Minibinder variants against an Actinomycetes fumarylacetoacetate hydrolase family protein

Target sequence: MARRRCPCGIEPSCTATAASKACGCAITCCSGRPIIWPASAGAVDWEAELGVVIGAAARHVPVDAALDVVAGYTVVNDVTVRDWQHRTREFLSGKTFEATTPVGPTLVTSDELPPGASGLEISCAVDGVVMQRSTTSDLLFSVAEIVSYISTITTLLPGDLIATGTPGGVGAGRTPEVWLRPGNELVTTVEGVGQLRNRCVKEEVTIGPASGSLTVGPG

Starting binder sequence: QELPEEERVRPSDDPPGIELLRQYMLEDGTFVYEIMDEKGYVLEIFIHEDEQGNKFIILKRYKKSS

This is the structural model for those sequences.
């Protein structure tokens, strides 16, 4: 039985402290960590995204000050279950996100990148085939706009993570549609920020374990 | 699971060109906030807060079918 240490391993795949804060390391922050989705999920899709890590408390921040509250950036793949008739609480819950959404592997501070991490190539490859390739300058909303707007909804705090949306090339948008399958390897890259490498695994159905409590569902 | 608008965080002002469509809370406390932009895209904002108070915020965008 695997222990509940940082799942990224010890040294070669990620650093436990900073990476776990920035990326939810315990679940998805390092290469070799599986992406696990519920057994009932049928149409599972990739979504390469730039992640924004908040570094200062922010509420009602105007756009022209929004980047000042950003600590830095990371890589996210917002793996998404596209079964619309199954947008149930299980698929939308935060615990499902922790199992399906790789984040990391590192945090790159704002001073190392163009303002708002704009103009960086973002890509997703499935089993070595590039499925998404775009630029962060094509985000529908800039990082500054996203941070400003979300700060009107909720108080942003240091350590909060925002996944900023994905470019074109998701599986649902293809003809014919393409979905992730168990065994696929997902590589998510943002230029100058980093790369995630994850293998996809389908959750085994578990019905109330008698003694083992390590389940892949919310828990 | 409560969906009343009165129990949700309300922004003081929405940015120009953005229309709030709805907001609701999932049973695990995740807030969902839906807006429509000027081009007819719907932006869903999922705000999940872990036990330590850190938020994981996910934006999903799709074109509204009519």
């Amino acid at each position: 039985m695997a222990r509940r240490r940082c799942p990224c391993g010890i040294e070669p795949s990620c650093t436990a402290t900073a990476a776990s804060k920035a990326c939810g390391c315990a679940i998805t922050c390092c290469s070799g960590r599986p992406i696990i989705w519920p057994a009932s999920a049928g149409a599972v899709d990739w979504e390469a995204e730039l992640g924004v890590v908040i570094g200062a408390a922010a509420r009602h921040v105007p756009v022209d000050a929004a980047l000042d509250v950003v600590a830095g950036y990371t890589v996210v793949n917002d793996v998404t279950v596209r079964d619309w008739q199954h947008r149930t609480r299980e698929f939308l819950s935060g615990k499902t996100f922790e199992a399906t959404t790789p984040v990391g592997p590192t945090l790159v501070t704002s001073d190392e990148l163009p303002p708002g991490a704009s103009g960086l190539e973002i890509s997703c490859a499935v089993d070595g085939v590039v499925m998404q390739r775009s630029t962060t300058s094509d985000l529908l909303f800039s990082v500054a706009e996203i941070v400003s707007y979300i700060s009107t909804i909720t108080t942003l705090l240091p350590g909060d993570l925002i996944a900023t949306g994905t470019p074109g090339g998701v599986g649902a948008g293809r003809t014919p549609e393409v979905w992730l399958r168990p065994g696929n390897e997902l590589v998510t890259t943002v230029e100058g920020v980093g790369q995630l490498r994850n293998r996809c695994v389908k959750e085994e159905v578990t019905i109330g374990p008698a003694s083992g409590s390590l389940t892949v569902g919310p828990g | 699971q409560e969906l009343p608008e009165e129990e949700r965080v309300r922004p003081s002002d929405d940015p120009p060109g953005i229309e709030l469509l709805r907001q609701y809370m999932l049973e695990d406390g995740t807030f969902v906030y839906e807006i429509m932009d000027e081009k007819g895209y719907v932006l869903e904002i999922f705000i999940h807060e872990d036990e330590q108070g850190n938020k994981f915020i996910i934006l999903k965008r799709y074109k509204k079918s009519s």

The site on this fumarylacetoacetate hydrolase family protein centres on a strand whose L161 and A163 form backbone hydrogen bonds with the binder's fourth strand. Beside it, the target presents a hydrophobic helix face (I146, Y149, I150, I153) and a loop carrying L140 and F141, with a further patch around L92. Nothing here is measured: the structures and the effects on binding all come from computational prediction. Each design modifies the parent sequence, meaning the best binder so far.

The first design changes K to E at position 60, in the fourth strand, where the lysine forms salt bridges with target E47 and D78 and a hydrogen bond with T80. Computed binding holds level. The pose shifts, leaving the glutamate near those acids but also against target F91 and paired with K95, which may offset the repulsion. The parent sequence stays.

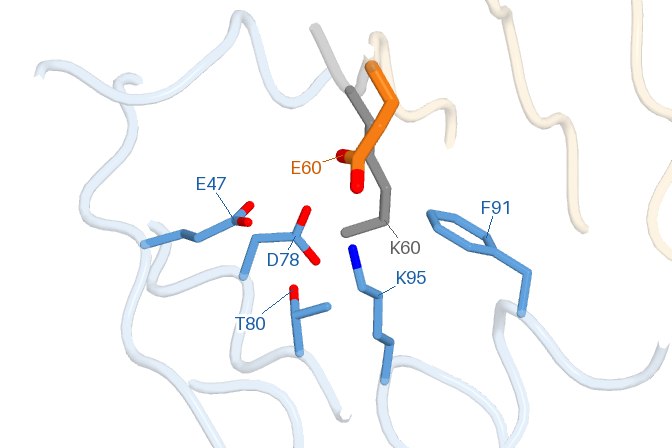
K to E at position 60, with the old side chain gray, the new one orange and target E47, D78, T80, F91 and K95 blue. Dashes in these pictures mark polar contacts in a single prediction; only those that persist from model to model count as bonds in the text.

E to R at position 44 replaces a third-strand residue that forms a salt bridge with target R87. The change is predicted to be harmless, and is not kept. The arginine finds no lasting partner as the binder repositions, suggesting that the bridge is dispensable.

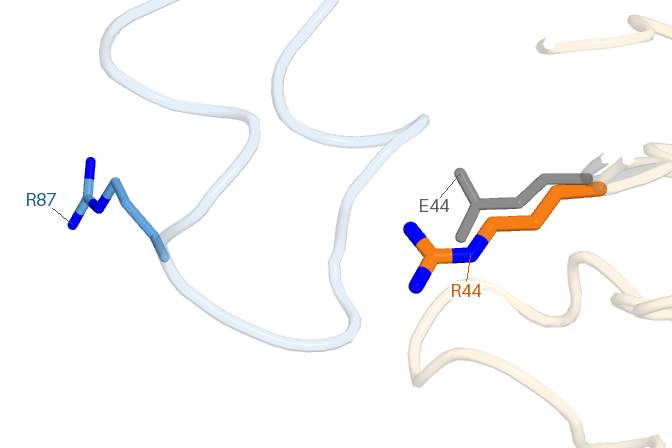
E to R at position 44, with target R87.

Two fourth-strand changes come together: N to L at position 54 and F to V at position 56. The asparagine grazes target P158, G159 and D160, while the phenylalanine rests against F97, T101 and L161. Predicted affinity increases, and both changes enter the parent sequence. The leucine lies on target G159, the valine keeps contact with F97, and a shifted pose brings binder H48 and I58 onto target L92. The strand may seat better, though neither change can be credited alone.

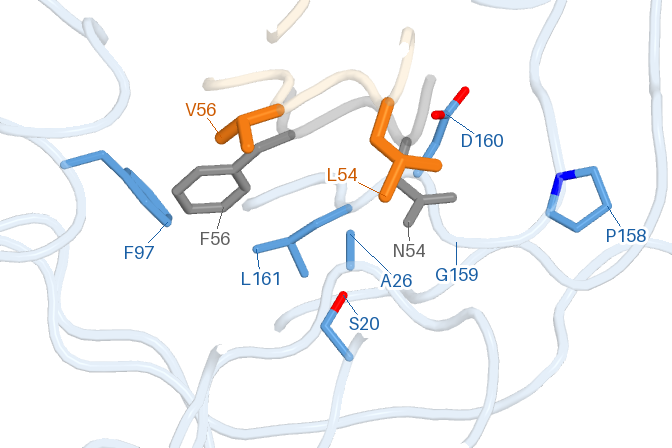
N to L at position 54 and F to V at position 56, with target F97, G159 and L161 among their neighbours.

Further along that strand, R to Q at position 61 replaces an arginine leaning on target L140. This design comes out ahead in the prediction and becomes the parent sequence. The glutamine hydrogen-bonds to the backbone of target L140, F141 and T164 and nestles against L140 and F141. Binder Y41 also gains target F141, and binder L59 gains target I162. An amide can both donate and accept hydrogen bonds, which probably suits this exposed loop backbone.

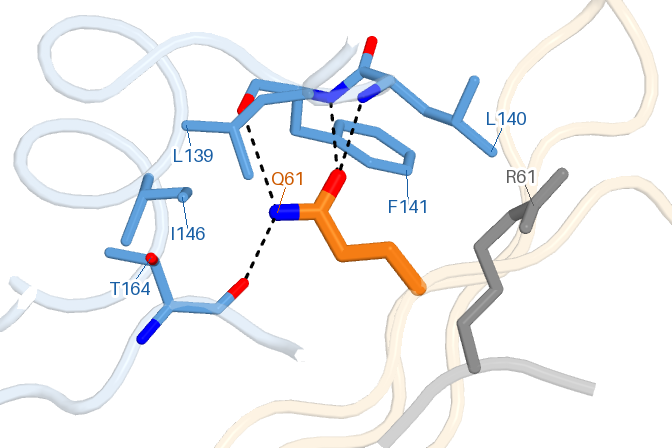
R to Q at position 61, with target L140, F141 and T164.

F to R at position 31 alters a second-strand residue with no stable target contact. Predicted affinity is about the same, so the parent sequence stands. The arginine only brushes target T154, probably too lightly to matter.

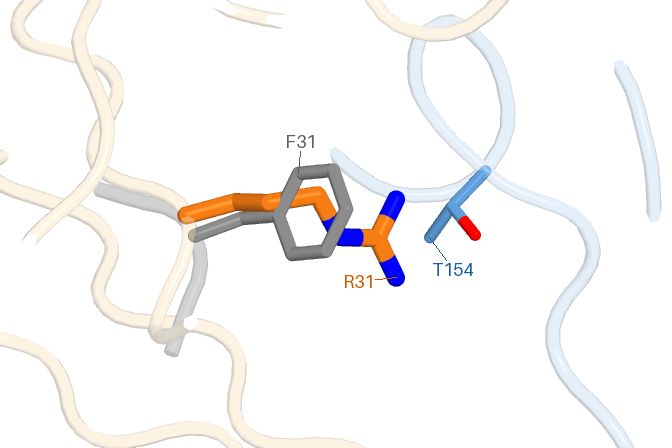
F to R at position 31, with target T154.

Q to D at position 52 affects a loop residue that also lacks a regular partner. The design comes out level in the prediction and is not carried forward. The aspartate and binder D50 both form salt bridges with target K21, while binder R22 approaches the like-charged target R89. These effects may cancel, or such peripheral bridges may simply be worth little.

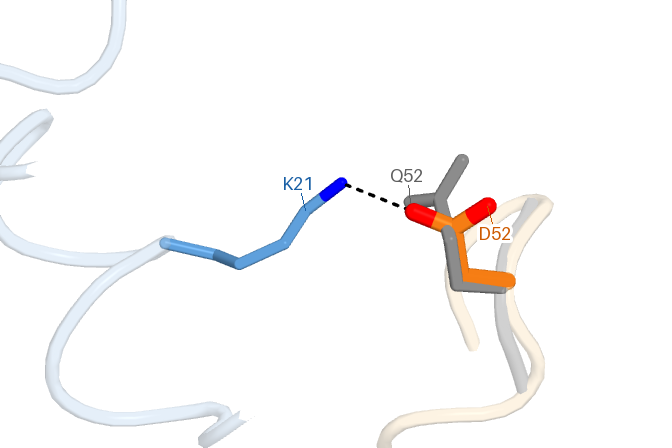
Q to D at position 52, with target K21.

The next design combines E to Y at position 7, in a loop, with Y to F at position 24, in the first strand. Neither original residue engages the target. Computed binding is essentially unchanged, and neither change is kept. Both new rings remain off the interface, the likely reason.

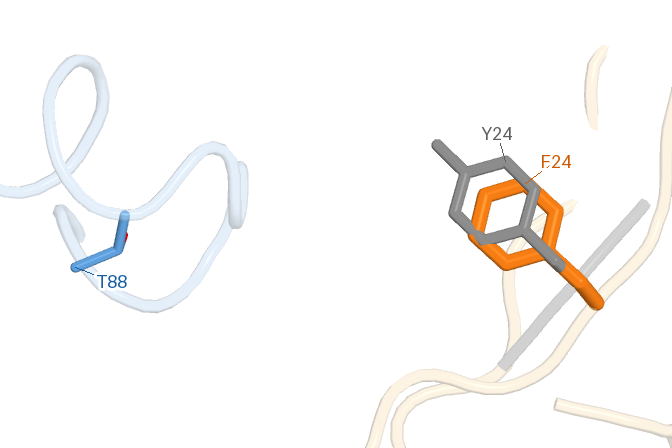
Y to F at position 24, with target T88.

D to I at position 37 replaces a second-strand aspartate lying against target F141. Computed binding goes down, so the aspartate stays. The isoleucine reaches both F141 and Y149 of the target, and nearby packing rearranges, with binder L43 gaining target Y149 and binder I45 losing it. The contacts do not clearly explain the decline.

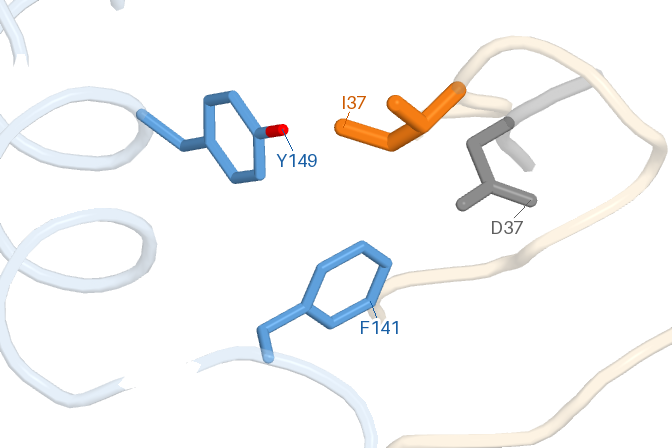
D to I at position 37, with target F141 and Y149.

I to F at position 45 is paired with L to Y at position 59. The third-strand isoleucine touches target Y149 and I150, and the fourth-strand leucine touches target I146, I162, A163 and T164. The design comes out far behind in the prediction and is dropped. The phenylalanine adds target I153, while the tyrosine keeps the backbone bond to A163, gains G165 and loses I162. The pose moves, separating binder D37 and Y41 from target F141 and breaking the hydrogen bond from binder Q61 to target L140. One or both rings are probably too bulky here.

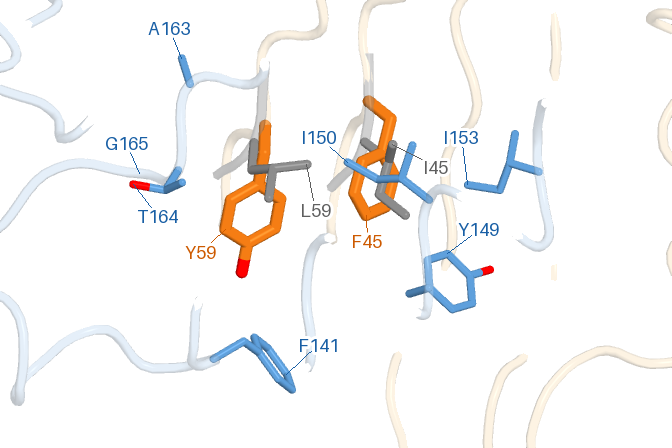
I to F at position 45 and L to Y at position 59, with target F141, Y149, I150, I153 and A163 to G165.

E to K at position 27 comes with L to V at position 43. The loop glutamate sits near the similarly charged target E90, and the third-strand leucine contacts target F141. Together they are predicted to be harmful, and the parent sequence stays. The lysine only skims target R89 and E90, and the valine still meets F141. The shorter side chain may cover that ring less well, but the two effects cannot be separated.

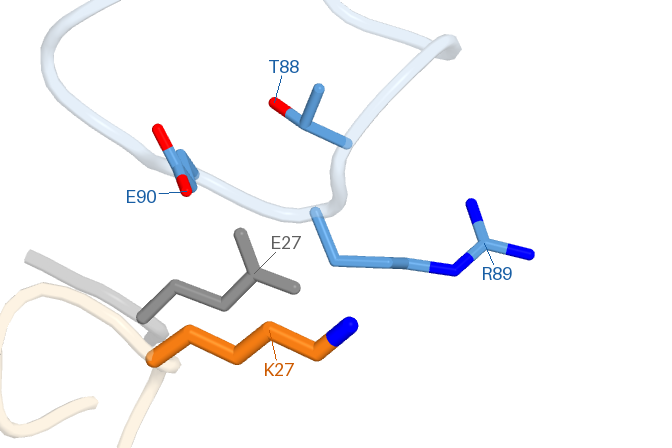
E to K at position 27, with target T88, R89 and E90.

Q to L at position 61 exchanges the glutamine bonded to the backbone of target L140, F141 and T164. Predicted affinity decreases sharply, and the glutamine is retained. Leucine touches only target L140, while binder Y41 loses target F141 and binder L59 loses target I162. Its inability to form side-chain hydrogen bonds is the likely cause.

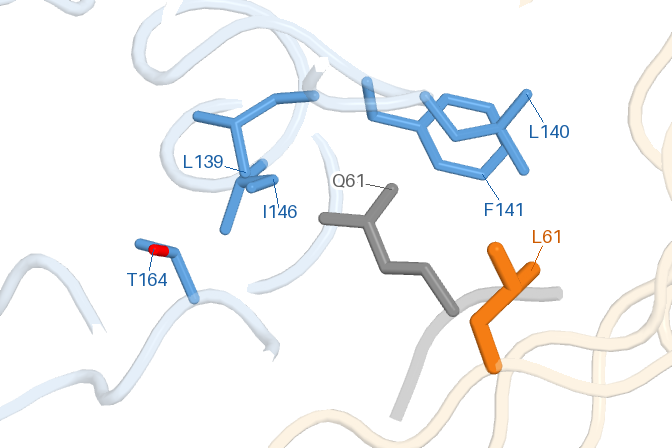
Q to L at position 61, with target L140, F141 and T164.

Another design joins P to A at position 15 with Y to I at position 62. The loop proline rests on target Y149, and the fourth-strand tyrosine lightly meets target L140. It comes out behind in the prediction and is set aside. Neither replacement holds a target contact. Losing the proline's packing or rigidity could be responsible, as could losing the tyrosine.

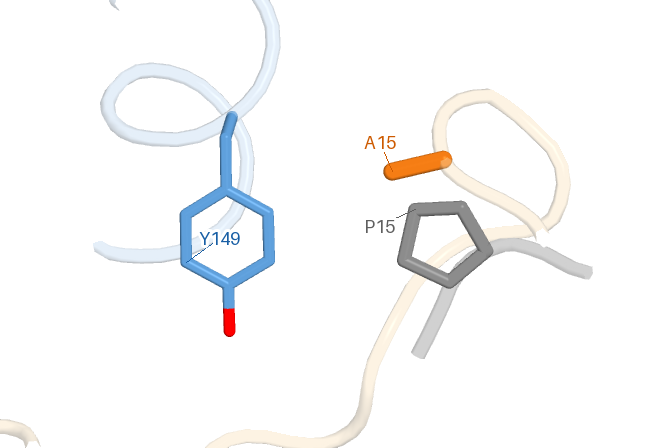
P to A at position 15, with target Y149.

Q to M at position 61 puts a flexible, nonpolar side chain in place of the amide bonded to target L140, F141 and T164. Computed binding goes down steeply, leaving the parent sequence as it is. Methionine contacts only target L140, and binder Y41 again leaves target F141. Taken with arginine and leucine, this suggests that the site rewards well-placed hydrogen bonds over bulk.

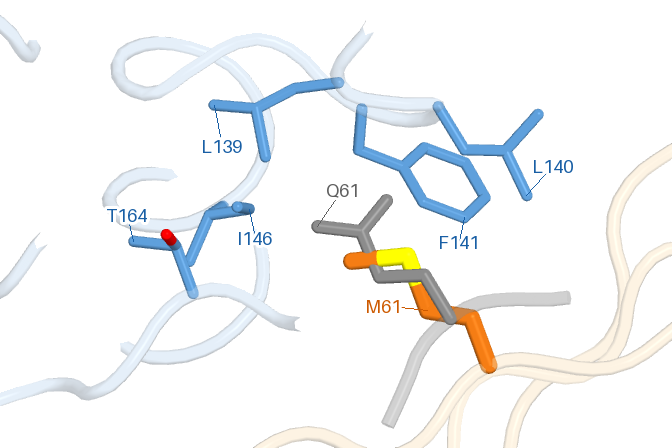
Q to M at position 61, with target L140, F141 and T164.

Y to N at position 41 swaps a third-strand ring lying against target L140 and F141. The change is predicted to be harmless but is not adopted. Asparagine reaches the same residues, so the ring itself seems unnecessary.

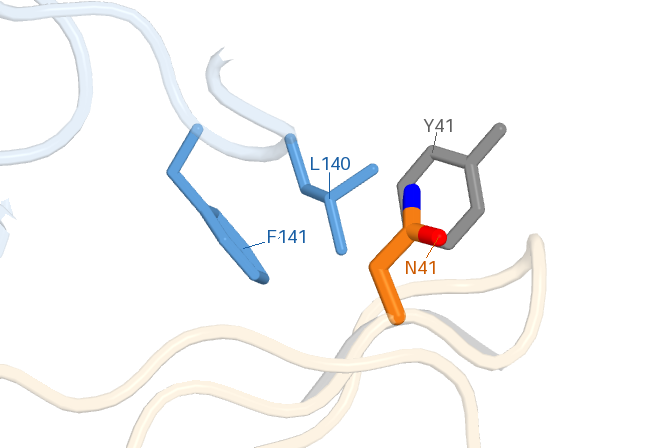
Y to N at position 41, with target L140 and F141.

P to K at position 11 replaces a loop proline in glancing contact with target I153. Predicted affinity hardly moves, and the proline stays. The lysine has no persistent partner, so this position probably contributes little.

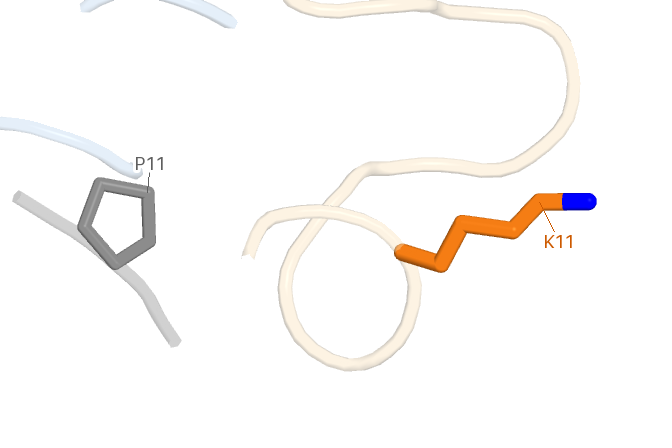
P to K at position 11, with the old binder laid onto the new pose and no target residue near enough to draw.

V to E at position 9 alters a loop valine that has no firm target contact in the current parent sequence. Computed binding stays level, and the change is not kept. The glutamate makes no firm contact either, presumably leaving its charge in water.

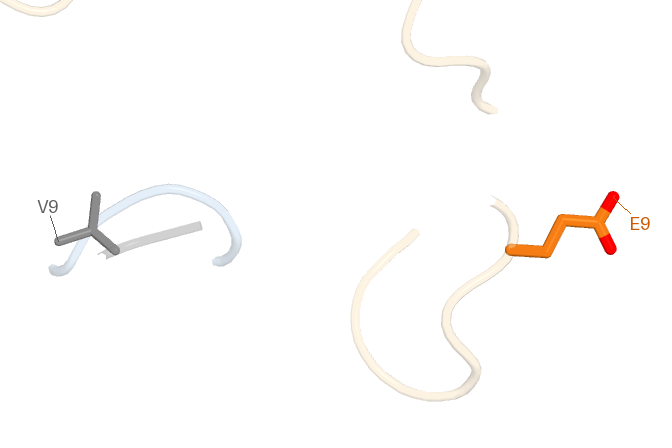
V to E at position 9, with the old binder overlaid on the new pose and no target residue in range.

D to M at position 14 changes a loop aspartate that grazes target Y149. This is predicted to be helpful and joins the parent sequence. The methionine only brushes target T152 and I153, but binder I47 gains target T154 and binder L59 gains target I150, while binder I45 loses target Y149. A nonpolar residue may let the binder settle better against the hydrophobic helix, although its own light contacts explain little.

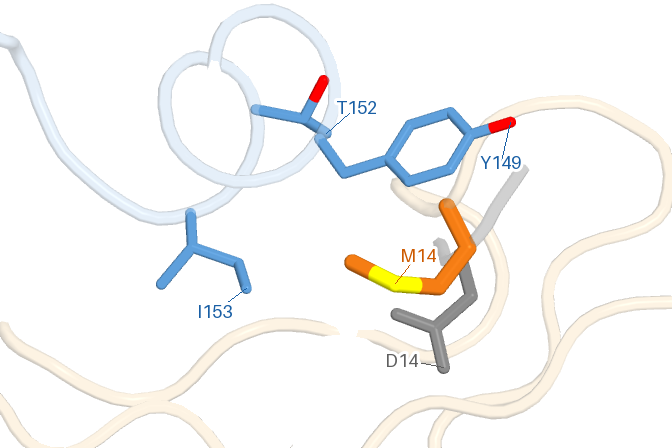
D to M at position 14, with target Y149, T152 and I153.

The best design carries M14, L54, V56 and Q61. It comes out far ahead of the start in the prediction, with a confidently modelled interface.

Final binder sequence: QELPEEERVRPSDMPPGIELLRQYMLEDGTFVYEIMDEKGYVLEIFIHEDEQGLKVIILKQYKKSS

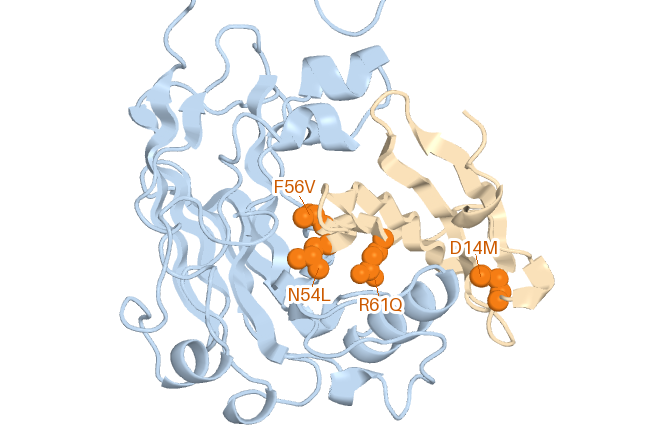
The final complex, with the target pale blue, the binder pale orange and side chains that differ from the start as orange spheres.

The predictions favor a binder whose fourth strand pairs with target L161 and A163 through the backbone of K55, I57 and L59, with binder K55 also forming a salt bridge to target D160. The clearest preference is glutamine at position 61, bonded to the target's loop backbone. Aliphatic residues at 45 and 59 suit the target helix, with proline at 15 and methionine at 14 alongside. Leucine at 54 and valine at 56 are favored as a pair, and binder D37 and L43 cover target F141.

The predictions argue against leucine or methionine at 61, aromatic rings at both 45 and 59, and isoleucine at 37. They also disfavor lysine at 27 with valine at 43, and alanine at 15 with isoleucine at 62. The charge changes tried at 9, 11, 31, 44, 52 and 60 make little difference, so modelled binding appears to depend more on close fit and hydrogen bonds to the target's backbone than on extra salt bridges.